# Mutating a nanobody against a DUF2158 protein

The starting design is a 113-residue nanobody with no reliably predicted position on its target, a DUF2158 domain-containing protein from Flavobacteriales. All structures and binding outcomes here are computed, not measured.

Target sequence: MKTKEINIGDKIFHKSNSTIVWVVERITDDEVSCSTVIKETLEQKKETFTITSIEKCSEPTFYVSKRTNNNRY

Starting nanobody: DVQLVESGGGLVQPGGSLRLSCAASESISGIFYMAWYRQGPGEQRELVAVINLVGDGSYADSVKGRFTISRDNAKNMVYLLMSNLRPEDTAVYYCNRYNSGPWGQGTQVTVSS

Here is the predicted structure of the unmutated complex.
Amino acid sequence: MKTKEINIGDKIFHKSNSTIVWVVERITDDEVSCSTVIKETLEQKKETFTITSIEKCSEPTFYVSKRTNNNRY
Amino acid sequence: DVQLVESGGGLVQPGGSLRLSCAASESISGIFYMAWYRQGPGEQRELVAVINLVGDGSYADSVKGRFTISRDNAKNMVYLLMSNLRPEDTAVYYCNRYNSGPWGQGTQVTVSS
Repeated sequence: MKTKEINIGDKIFHKSNSTIVWVVERITDDEVSCSTVIKETLEQKKETFTITSIEKCSEPTFYVSKRTNNNRY
Repeated sequence: DVQLVESGGGLVQPGGSLRLSCAASESISGIFYMAWYRQGPGEQRELVAVINLVGDGSYADSVKGRFTISRDNAKNMVYLLMSNLRPEDTAVYYCNRYNSGPWGQGTQVTVSS
């Protein structure tokens, strides 16, 4: 599944709930094992998702006063 | 067994700062969660902070905004920066993997009131 390019340490979410961020621990043929910590309780949660059910977390928010500038903030 | 050696504790005045260090005997690059715990006199050990492999820290309510956990995987180090210390922060502090034993000697932090 080279077009998805998921690596250990990547931040991902399950498509059904993008409010929970998971960190990838292991990648197999068609699954991703991942974990998160619930901020309110410090409880660790672990899950295994199919690669097709997850996406990498969106990349960067730019703090820009100029939209045509290649230097994005 | 991974050996973890805590250091950096000491006697400080209220409002002071300390940085605790945790040196691991083995690579921590494959350890997804590292944590700091503390145990006050007559108290049970409590989780203070946890950090994931990519550097995101989570904190107990009692220390939020005052403590910062960090890790340097290349140096096999975990840190706890403690600011605005209070007498109730007095404890032996331990570094470990999340929900794992065995425990090292810890490092004593004493905040004099």

Residues are numbered sequentially along each chain, without an antibody numbering scheme. Each mutant is built on and compared with the template, the best design so far.

## Y33W and Y98L

Do Y33W and Y98L improve recognition of the target? No, predicted recognition worsens. The binder's Tyr33 in CDR1 becomes a larger indole, while Tyr98 in CDR3 becomes a smaller, aliphatic leucine. Neither design has a dependable pose, so contacts cannot explain the loss.

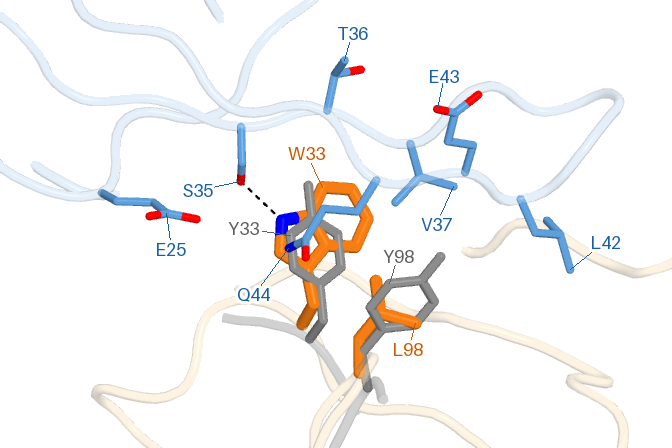
Y33W and Y98L near target Ser35, Val37 and Gln44, with old side chains gray, new ones orange and target residues blue. The close-ups each come from a single predicted structure, whose polar contacts are dashed; the discussion ignores those that don't recur across predictions.

## Y33W and V54N

Does pairing Y33W with V54N bring stronger binding than the template's? No, modelled binding weakens. Alongside the tryptophan, a polar amide replaces hydrophobic Val54 in CDR2. The binder's placement remains uncertain, leaving neither side chain with an identifiable partner.

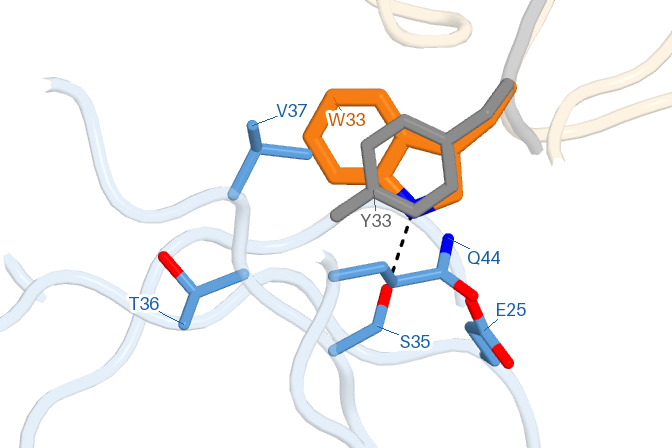
Y33W beside target Ser35, Thr36 and Val37.

## Y33W and Y59L

Is Y33W with Y59L bad news for binding? Yes, the prediction is unfavorable. Leucine keeps position 59 in CDR2 hydrophobic but gives up the ring and hydroxyl. Without a settled pose, there is no telling whether either matters.

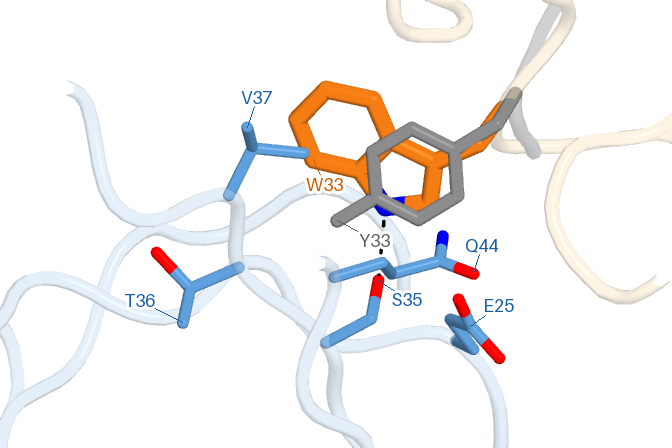
Y33W with target Glu25, Ser35, Val37 and Gln44.

## Y33W, V54N and Y59L

Which word fits binding with Y33W, V54N and Y59L together: stronger or weaker? Weaker, by prediction. Even with both CDR2 mutations, the tryptophan mutant trails the template and finds no clear site.

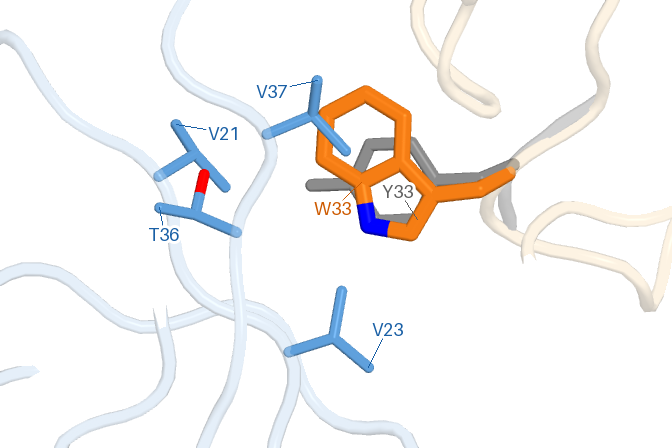
Y33W near target Val21, Val23 and Val37, with the old binder laid onto the new pose.

## Y33W, V54N and Y98L

Are Y33W, V54N and Y98L predicted to strengthen or weaken binding? To weaken it. This mutant alters all three binding loops, yet no trustworthy interface emerges to show why it falls behind.

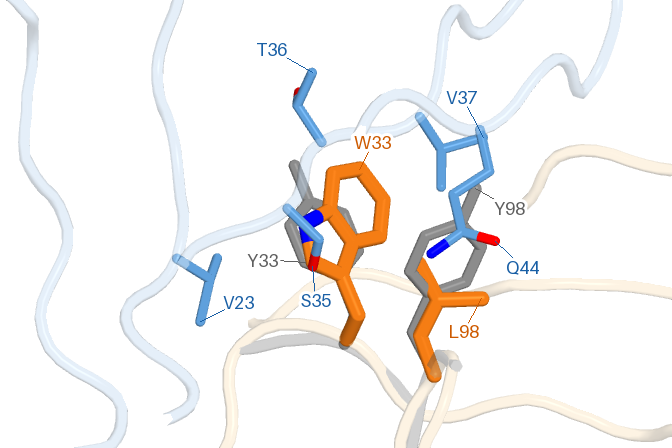
Y33W and Y98L near target Val23, Val37 and Gln44, with the old binder laid onto the new pose.

## V54N and Y98L

Would the mutant with V54N and Y98L be preferred over the template? No, the template is expected to bind better. The binder keeps Tyr33 here, so tryptophan cannot account for every loss so far. The pose is still unresolved.

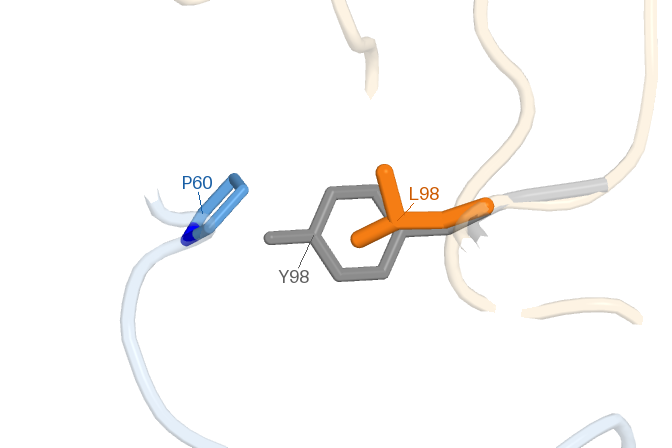
Y98L near target Pro60, with the old binder laid onto the new pose.

## V50P, V54T and D56M

Do V50P, V54T and D56M confer better recognition? No, computed recognition declines. CDR2 gains a backbone-restricting proline and a hydroxyl, and trades a negative charge for methionine. Proline might disturb the strand entering the loop, but no reliable contacts test that idea.

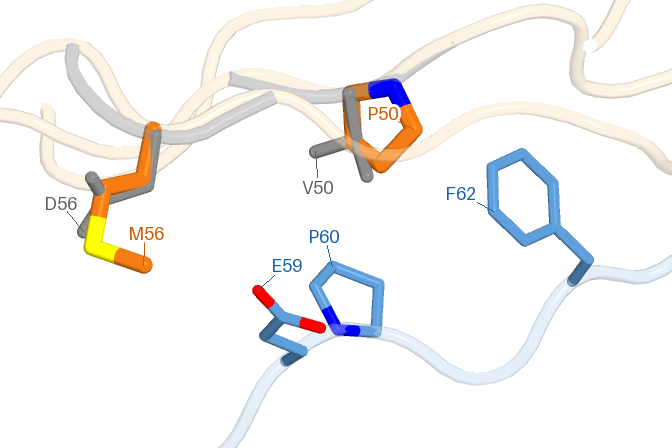
V50P and D56M near target Glu59, Pro60 and Phe62, with the old binder laid onto the new pose.

## F32P, S58N and Y59F

Do F32P, S58N and Y59F produce tighter binding than the template's? No, predicted binding weakens. CDR1 exchanges an aromatic ring for proline, while CDR2 gains an amide at 58 and loses the hydroxyl at 59. Placement is too uncertain to suggest a cause.

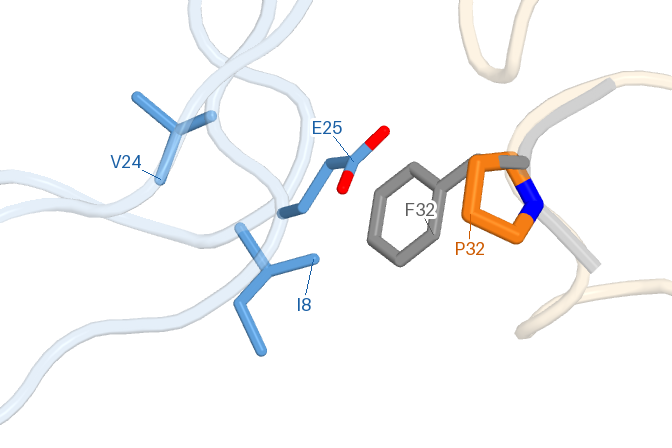
F32P beside target Ile8, Val24 and Glu25.

## Y33N, L53I and V54I

Do Y33N, L53I and V54I spell trouble for binding? Yes, binding is expected to suffer. Binder position 33 becomes small and polar, and two CDR2 residues change shape while staying hydrophobic. No convincing pose is available to explain the result.

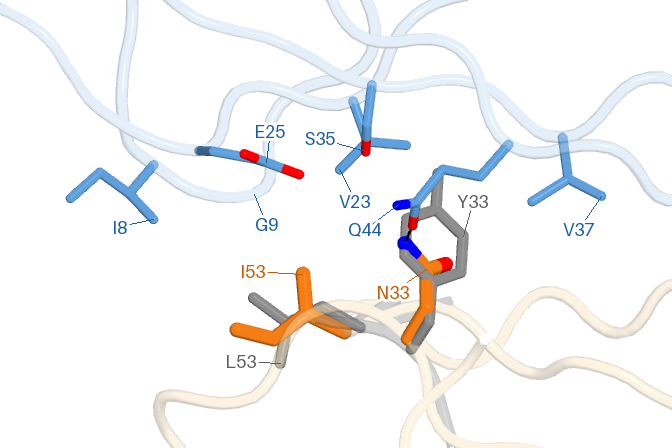
Y33N and L53I near target Gly9, Val23, Ser35 and Val37.

## Y33G, V50P and S58R

Is binding stronger or weaker with Y33G, V50P and S58R? Weaker, as modelled. Glycine removes the binder's side chain at 33, proline constrains 50, and arginine adds a positive charge at 58. With no firm contacts to interpret, the starting design remains the template.

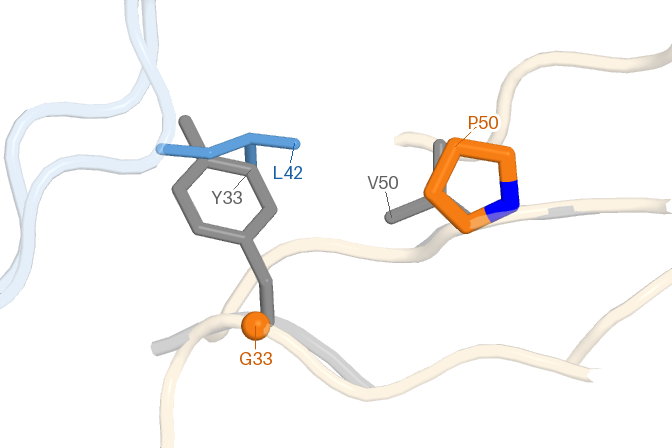
Y33G and V50P with target Leu42, the old binder laid onto the new pose.

## L53I, Y59L and Y98L

Are L53I, Y59L and Y98L predicted to strengthen or weaken binding? To strengthen it, and all three carry forward into a new template. The previously unplaced binder now has a defined site. Its Leu98 rests against target Gln44, Ile53 grazes target Gly9 and Val23, and Leu59 brushes target Lys39 and Leu42.

Leucine may suit the nonpolar stem of the target's glutamine. Still, each mutation has already appeared in a losing mutant, so the benefit seems to depend on the combination.

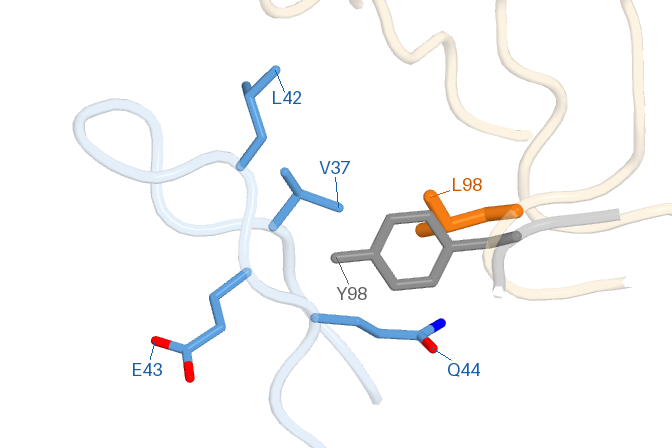
Y98L near target Val37, Leu42, Glu43 and Gln44.

## Y33W, V54N and G57P

Would Y33W, V54N and G57P be preferred over the template? Yes, this mutant is predicted to bind better and becomes the template. Before the change, the binder's Tyr33 lies against target Ser35 and Val37, hydrogen bonding to Ser35 and to the backbone of Ser35 and Thr36. Trp33 gives up the backbone bonds, keeps a bond to Ser35, and spreads across target Val23, Thr36 and Val37. Its broader ring plausibly covers the valines better.

The binder's Asn54 leans on target Lys11 as Val54 does, and adds a hydrogen bond to the backbone of target Gly9. Pro57 has no lasting contact, whereas Gly57 skims target Lys39. Since Y33W with V54N loses on the starting design, the gain probably depends on the inherited mutations, on proline stiffening CDR2, or on both.

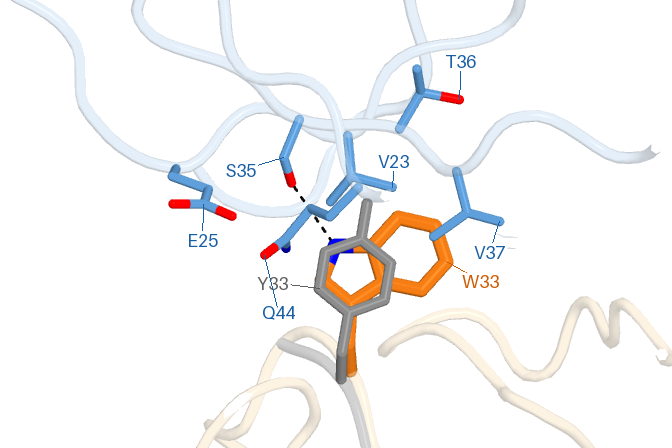
Y33W beside target Val23, Ser35, Thr36 and Val37.

## F32Y, I53F and L59E

Do F32Y, I53F and L59E improve recognition? No, predicted recognition is far worse, and the defined pose is lost. In the template, Phe32 sits against target Ile8 and Glu25, where an extra hydroxyl may not fit. The binder's Ile53 and Leu59 make only glancing contacts, but a bulky ring near target Gly9 and Val23, or a charge near target Leu42, could also be disruptive. These effects cannot be separated.

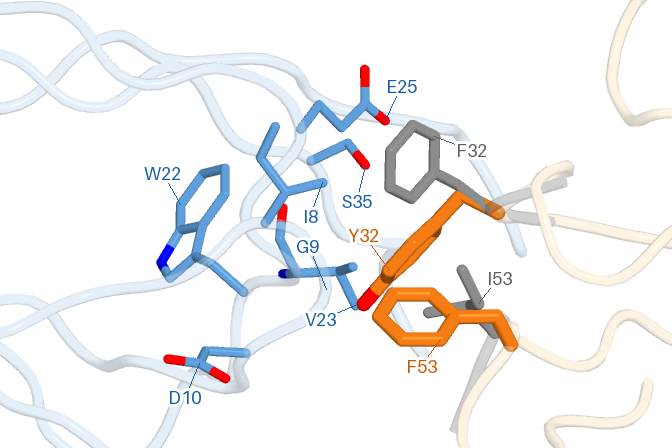
F32Y and I53F near target Ile8, Gly9, Val23 and Glu25, with the mutant laid onto the template's pose.

## W33F and I53L

Do W33F and I53L bring stronger binding than the template's? No, computed binding weakens sharply and the binder's position becomes uncertain. Phenylalanine cannot supply Trp33's side-chain hydrogen bond to target Ser35, and offers less surface to target Val23, Thr36 and Val37. That is a plausible cause, although restoring the binder's Leu53 near target Gly9 and Val23 may also contribute.

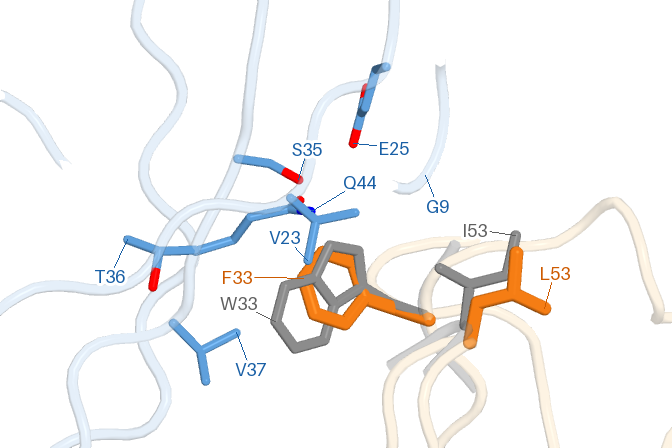
W33F and I53L near target Gly9, Val23, Ser35 and Val37, with the mutant laid onto the template's pose.

## N52S and N54H

Are N52S and N54H bad news for binding? No, the prediction is good news, and both join the template. The binder's His54 preserves Asn54's hydrogen bond to the target Gly9 backbone and its contact with target Lys11. Ser52 gives up Asn52's packing against target Val23 and has no consistent partner.

Elsewhere, the binder's Pro57 gains a backbone hydrogen bond to target Lys39. The mutated residues acquire no new partners, so the benefit may come from a subtle reseating of CDR2.

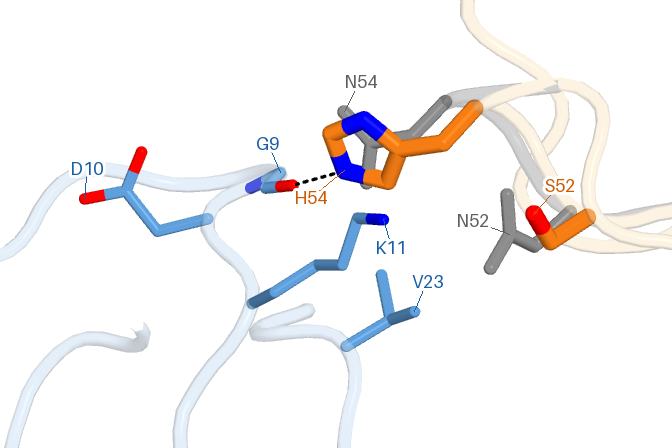
N54H and N52S near target Gly9, Asp10, Lys11 and Val23.

## D56G, S58G and L98V

Which word fits binding with D56G, S58G and L98V: stronger or weaker? Much weaker, by prediction, with no dependable pose left. D56G removes the binder's salt bridge to target Lys11. S58G strips a side chain from a residue lightly touching target Val37, Lys39 and Leu42, and L98V shortens the one resting on target Gln44. Lost charge pairing, a looser loop and poorer reach could each contribute.

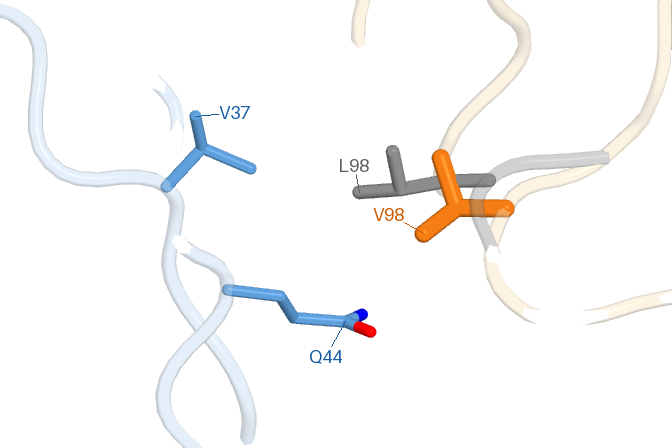
L98V near target Val37 and Gln44, with the mutant laid onto the template's pose.

## The design with Y33W, N52S, L53I, V54H, G57P, Y59L and Y98L

The best design carries these seven mutations. It is predicted to bind far better than the starting nanobody, with moderate confidence in the modelled interface.

Final sequence: DVQLVESGGGLVQPGGSLRLSCAASESISGIFWMAWYRQGPGEQRELVAVISIHGDPSLADSVKGRFTISRDNAKNMVYLLMSNLRPEDTAVYYCNRLNSGPWGQGTQVTVSS

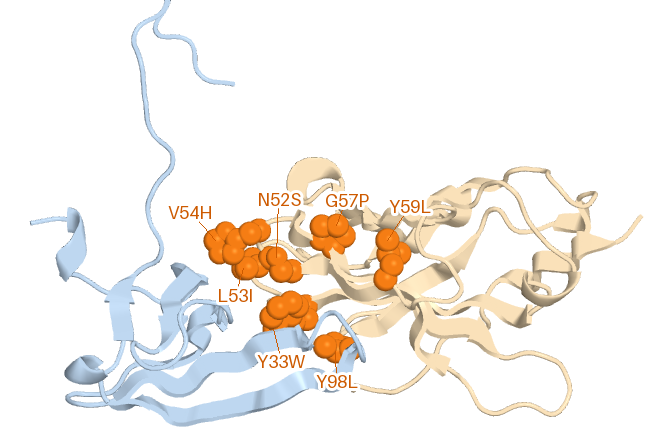
The whole final complex, with the target pale blue, the binder pale orange and side chains that differ from the start as orange spheres.

The predictions favor a binder that covers the target's strands with aromatic and aliphatic side chains. In CDR1, Phe32 meets target Ile8, Val23 and Glu25, while Trp33 provides a broad ring over target Val23, Thr36 and Val37 and a hydrogen bond to Ser35. Framework Leu47 contacts target Leu42, and CDR3's Leu98 lies against target Gln44.

Polar contacts complete the interface. Binder position 54 appears to suit a hydrogen-bonding residue such as histidine for the target Gly9 backbone, and position 56 an acid for target Lys11. The binder's Pro57 backbone bonds to target Lys39, and its Asn99 to target Gln44.

The predictions disfavor combinations that shrink the binder's Trp33 or Leu98, put glycines at 56 and 58, or replace Phe32, Ile53 and Leu59. Because no mutation is tested alone, these preferences are best applied together, and a mutation that loses in one setting may deserve another try in a different one.